Biochemist: The target is human lactoylglutathione lyase, with this sequence: AEPQPPSGGLTDEAALSCCSDADPSTKDFLLQQTMLRVKDPKKSLDFYTRVLGMTLIQKCDFPIMKFSLYFLAYEDKNDIPKEKDEKIAWALSRKATLELTHNWGTEDDETQSYHNGNSDPRGFGHIGIAVPDVYSACKRFEELGVKFVKKPDDGKMKGLAFIQDPDGYWIEILNPNKMATLM

The starting design is a 94-residue minibinder: GPKTKEELKEEMREILEEQKEDAKKKPYDVEKGKKIMERFLEVLKQYSEKRYEKIAALFEFLKIMYASHGINKKPYVNALVIVSEGVIQEVEAD

Predicted starting complex, target first:
């Protein structure tokens, strides 16, 4: 029999028993986006493209309600269709995109900021970026002046890092091939 | 009896003025703004069902985007005014 977890958690068997086999109608579903609100899209776009290497794949403006959306993904910019309707369909068919919402004017409001979910009341935690080598990635992040919540060698959990984007959202930096030694 | 086209236009003008005054008040009251727009739409439906259908769809879109993306209250209530102003501009040209 599998060892039981510490008091208060589900056993592995209990957790699996809460899960159902996927209905065939969901076979082509994908997790398409996570949305974050950003204060200043110039800073956010700089961070996610220059620092994290993502591509801006779609920008949508809604002047009537004074906001814009920016979709970012790990995609080759040369794969973005040129025709407008094809581009929208293509962009929204990409897996694991990041949607940034900019309410116009927040960049000029010194008193405005967004909650990142990691102080009370807690909510959203972080996104994760898998990298081939956490130490080399984080060395570059340090050289670029990126803010860290946890450097790879901080504390007892070596080889895992948390950084912050310009709004203070947490981003986990992990190597999938090394996570078994940390768990 | 049934209201004339001109009576319906006057009702829409009156609701638009109420809508404009509501949009100036702080703190912004999104629920009140939605109720005023619903009243505007009920009159628009009596004036032109075709235009009503178009504007009701736009209103649903604005409500959904406001809720799902956390759009600021001021731009949202102002957008409702802009939509109603556009409708009035069109019906005045009839």

How does it sit on the target?

Structural biologist: Every structure and binding outcome here is a computed prediction, not a measurement. On the binder's third helix, Phe61, Leu62 and Met65 meet the target's Phe62, Met65 and Phe67, respectively, while His69 reaches its strands. A loop, Gly70 to Asn72, passes target Phe67 and Asn103, and the fourth helix lies against target Ile64, Met65 and Lys66. Each mutant is compared with the parent, the best design so far.

Biochemist: Should Leu62Val be considered a gain-of-binding mutant?

Structural biologist: No, it is predicted to lose binding. Valine still touches target Met65, but the neighbours rearrange. Binder Met65 and Tyr66 gain contacts, while Phe61 leaves target Phe62, His69 leaves target Met35, and Gly70 loses its backbone hydrogen bond to target Asn103. The shorter, beta-branched side chain may seat the third helix less well.

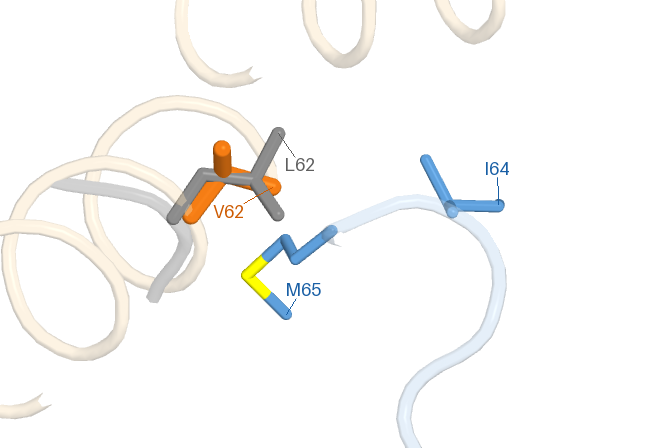
Leu62Val beside target Ile64 and Met65, with the old side chain gray, the new one orange and target residues blue. Here and below, any dashes link polar atoms that lie close in one sampled model; a bond that most other predictions lack is treated as absent in the text.

Biochemist: Which binds more strongly, Asn72His or the parent?

Structural biologist: Neither; they look equivalent in the predictions, so the parent stays. Either loop residue rests against target Asn103. Binder Gly70 loses its hydrogen bond to that residue at no apparent cost.

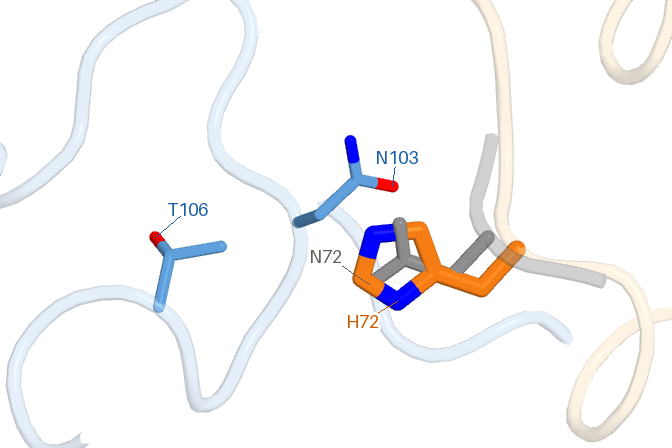
Asn72His with target Asn103 and Thr106.

Biochemist: Is His69Gly a neutral change?

Structural biologist: No, it is predicted to be severely detrimental. His69 fits against target Met35 and Thr101, hydrogen-bonds to Glu99 and makes a backbone hydrogen bond with Arg37. With glycine, the binder cannot be placed reliably. Removing a ring that offers both packing and polar bonding probably removes an anchor.

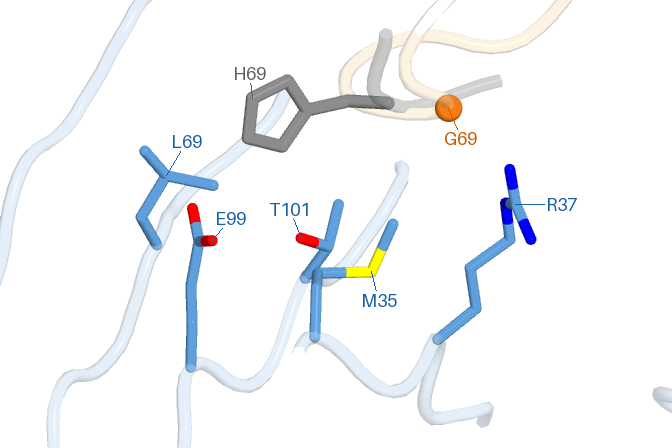
His69Gly among target Met35, Arg37, Glu99 and Thr101.

Biochemist: Does Ala79Gly, in the fourth helix, gain binding?

Structural biologist: No, modelled binding falls. Alanine's methyl group sits against target Ile64, which glycine only grazes. The third helix picks up contacts, but binder Ile71 loses target Met65 and Phe67, and Gly70 loses its bond to target Asn103. The cost may lie in that loosened loop as much as in the missing methyl.

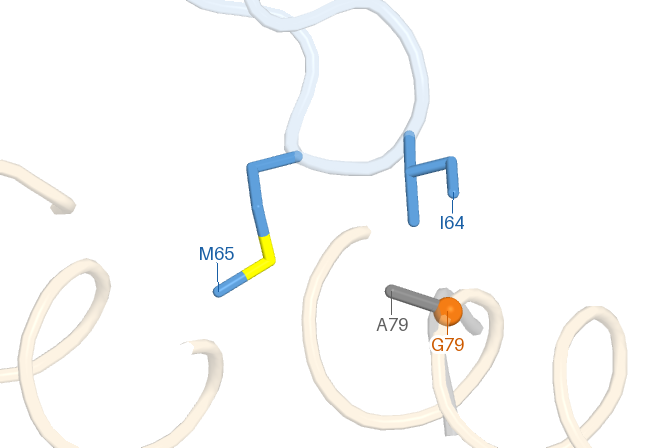
Ala79Gly beside target Ile64 and Met65.

Biochemist: How does a mutant combining Ile71Arg, Pro75Met and Ala79Tyr rank against the parent?

Structural biologist: The parent is expected to bind far more strongly. Its Ile71 lies on target Met65 and Phe67, its Pro75 on target Met65 and Lys66, and its Ala79 on target Ile64. The mutant has no dependable placement. A charge on that hydrophobic patch, or extra bulk along the fourth helix, could be responsible, but the effects cannot be separated.

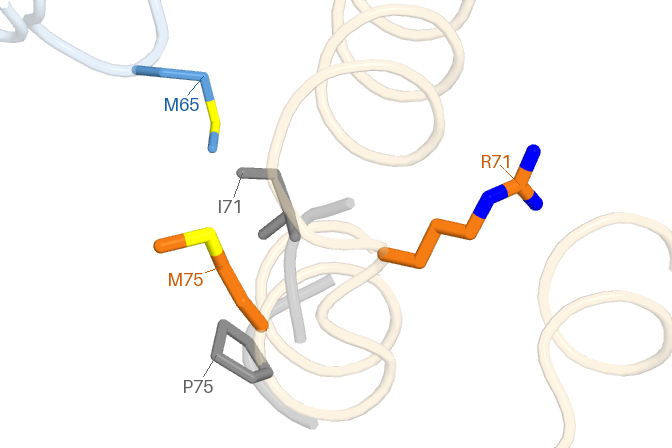
Pro75Met and Ile71Arg near target Met65, with the old binder laid onto the new pose.

Biochemist: Are Pro75Asn, Ala79Gly and Gln89Lys neutral when made together?

Structural biologist: No, they are slightly beneficial to predicted binding, and this mutant becomes the parent. All three lie in the fourth helix. Asn75 keeps proline's contacts with target Met65 and Lys66, Gly79 hardly reaches target Ile64, and position 89 has no lasting contact before or after. Binder Val83 now meets target Ile64, while Asn72 stops packing against target Asn103. Since Ala79Gly alone is unfavorable, its companions presumably compensate, though neither can be singled out.

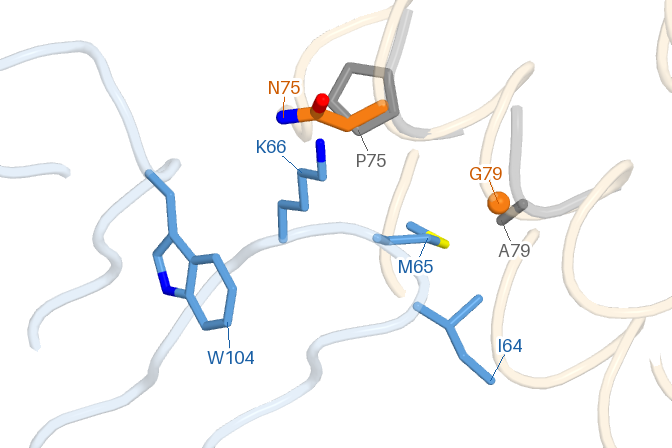
Pro75Asn and Ala79Gly with target Ile64, Met65, Lys66 and Trp104.

Biochemist: Should Asn72Pro count as a gain of binding?

Structural biologist: Yes, a slight predicted gain, and it is carried forward. The parent's Asn72 makes a backbone hydrogen bond with target Asn103, whereas proline packs against that residue. Binder Leu62 also reaches target Ile64. Proline restricts the backbone, so it may hold the loop in a suitable shape.

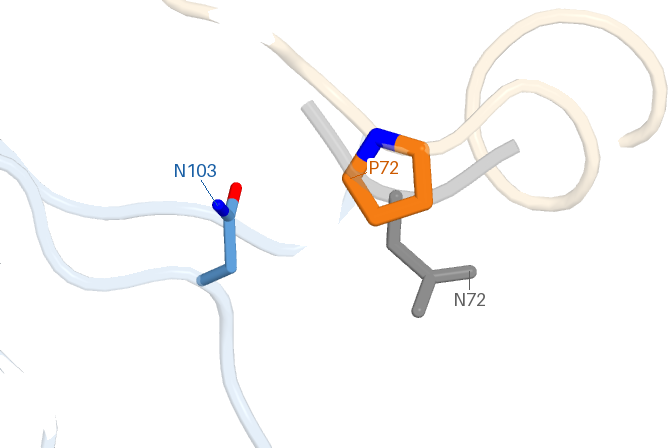
Asn72Pro next to target Asn103.

Biochemist: Rank Leu62Met against this parent: which is stronger?

Structural biologist: Neither; computed binding is about equal, and leucine stays. Both side chains cover target Ile64 and Met65, although binder Pro72 loses touch with target Asn103 in the mutant. Methionine seems to supply the hydrophobic reach that valine lacks.

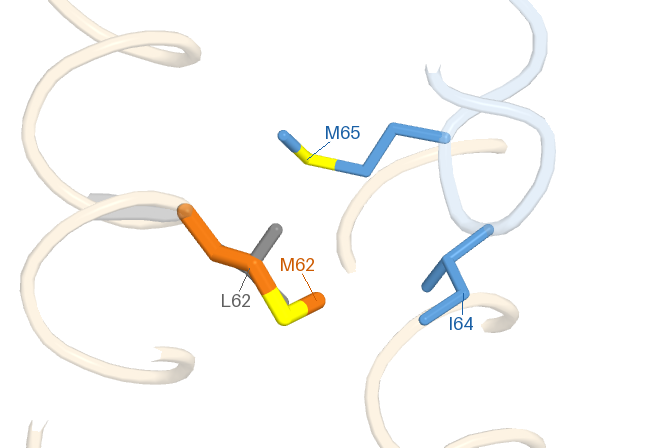
Leu62Met beside target Ile64 and Met65.

Biochemist: Is Asp22Leu neutral as far as binding goes?

Structural biologist: No, it is predicted to be beneficial, and it joins the parent. Position 22 is in the first helix, where neither residue makes a persistent target contact, so the contacts do not explain the result. Leucine favors helices more than aspartate does and might stabilize the binder's own fold.

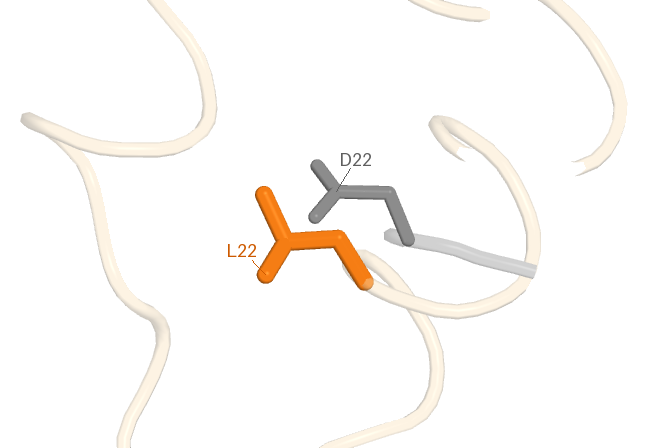
Asp22Leu, with no target residue close enough to be drawn.

Biochemist: Is Gly70Trp a gain-of-binding change?

Structural biologist: No, predicted binding drops sharply. This loop glycine only brushes target Arg37 and Asn103, and with tryptophan no trustworthy arrangement of the complex emerges. There may be too little room for the rings, or the loop may need backbone angles that glycine adopts most easily.

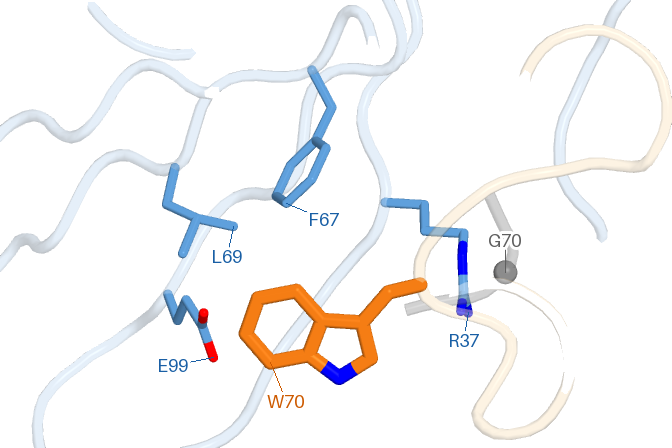
Gly70Trp with target Arg37, Phe67, Leu69 and Glu99.

Biochemist: Which binds more strongly, the parent or a mutant with His69Gln, Ile71Thr and Asn75Asp?

Structural biologist: The parent, by a wide predicted margin. Gln69 keeps the backbone bond with target Arg37, touches Phe67 and hydrogen-bonds to Thr101, but lacks histidine's contacts with Met35 and Glu99. Thr71 holds target Met65 but loses Phe67, and Asp75 holds target Lys66 but loses Met65. Binder Ile82 also leaves target Ile64. Thinner hydrophobic packing and the missing bond to target Glu99 plausibly both matter, though no single change can be blamed.

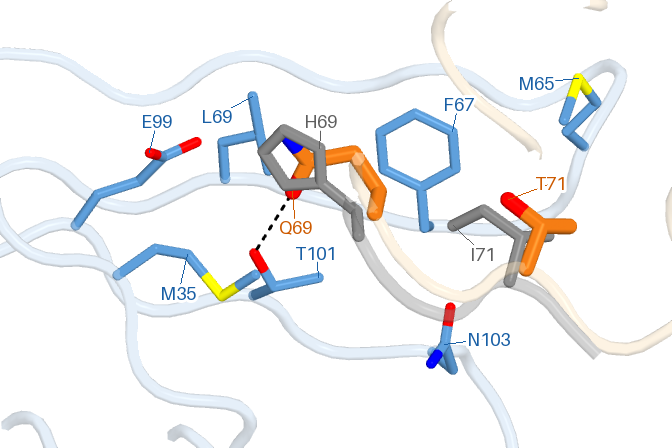
His69Gln and Ile71Thr among target Met35, Met65, Phe67, Glu99 and Thr101.

Biochemist: Is Phe61Leu a neutral change?

Structural biologist: No, it is highly detrimental to modelled binding. Phe61, on the third helix, lies against target Phe62, whereas leucine finds no steady partner. Binder Met65 now touches that ring, and His69 touches target Leu69, without making up the loss. The position appears to need phenylalanine's reach or aromatic face, beyond simple hydrophobicity.

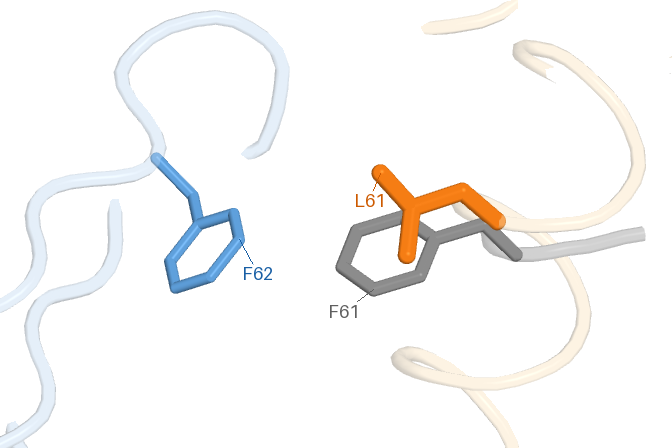
Phe61Leu with target Phe62.

Biochemist: Does Ile71Trp gain binding?

Structural biologist: No, it is expected to lose a great deal. Isoleucine tucks against target Met65 and Phe67, while the tryptophan mutant's position on the target is uncertain. Tryptophan is also hydrophobic, so size or shape is the likely problem.

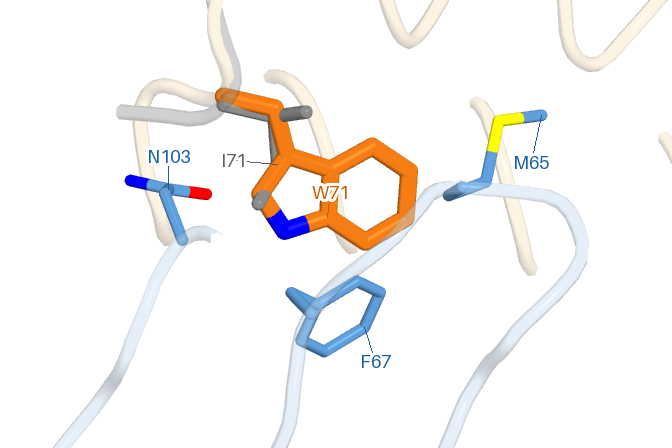
Ile71Trp near target Met65, Phe67 and Asn103.

Biochemist: How does Gly70Tyr rank against the parent?

Structural biologist: The parent is predicted to bind far more strongly. Where glycine skims target Arg37 and Asn103, tyrosine presses against Phe67, Leu69 and Glu99, hydrogen-bonds to Glu99 and makes a backbone bond with Asn103. The binder shifts, however. Its third helix gains contacts on target Ile64 and Met65, but its Leu62 leaves target Ile64, and its His69 loses target Met35 and Glu99. Tyrosine seems to win its contacts by displacing the histidine.

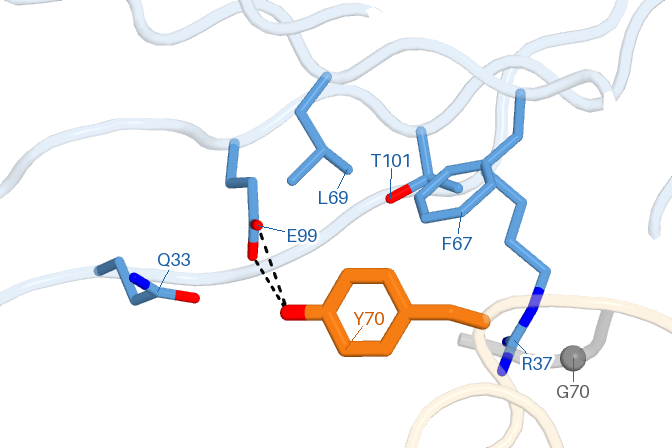
Gly70Tyr among target Arg37, Phe67, Leu69, Glu99 and Thr101.

Biochemist: Which design ranks best overall?

Structural biologist: The one carrying Asp22Leu, Asn72Pro, Pro75Asn, Ala79Gly and Gln89Lys. Its predicted binding is far better than the starting design's, with moderate confidence in the interface. Its sequence is: GPKTKEELKEEMREILEEQKELAKKKPYDVEKGKKIMERFLEVLKQYSEKRYEKIAALFEFLKIMYASHGIPKKNYVNGLVIVSEGVIKEVEAD

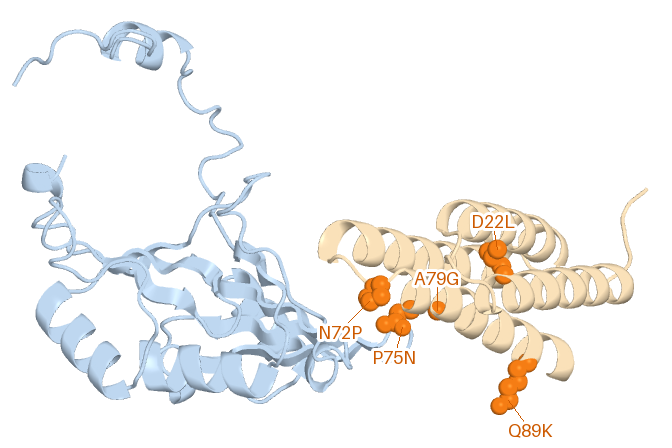
The whole final complex, with the target pale blue, the binder pale orange and side chains that differ from the start as orange spheres.

Biochemist: What does this target want from a binder?

Structural biologist: The predictions favor histidine at binder position 69, engaging target Met35, Arg37, Glu99 and Thr101, alongside well-fitted hydrophobic packing. That means phenylalanine at 61 against target Phe62, leucine or methionine at 62 against target Ile64 and Met65, and isoleucine at 71 against target Met65 and Phe67. Binder Met65, Tyr76, Ile82 and Val83 complete that surface, though no mutant tests them.

They also favor glycine at 70, leucine at 22 away from the interface and, slightly, proline at 72. Asn75, Gly79 and Lys89 are supported only as a set. They argue against large aromatic residues at 70, tryptophan at 71, leucine at 61, valine at 62, glycine at 79 on its own, and giving up the histidine at 69.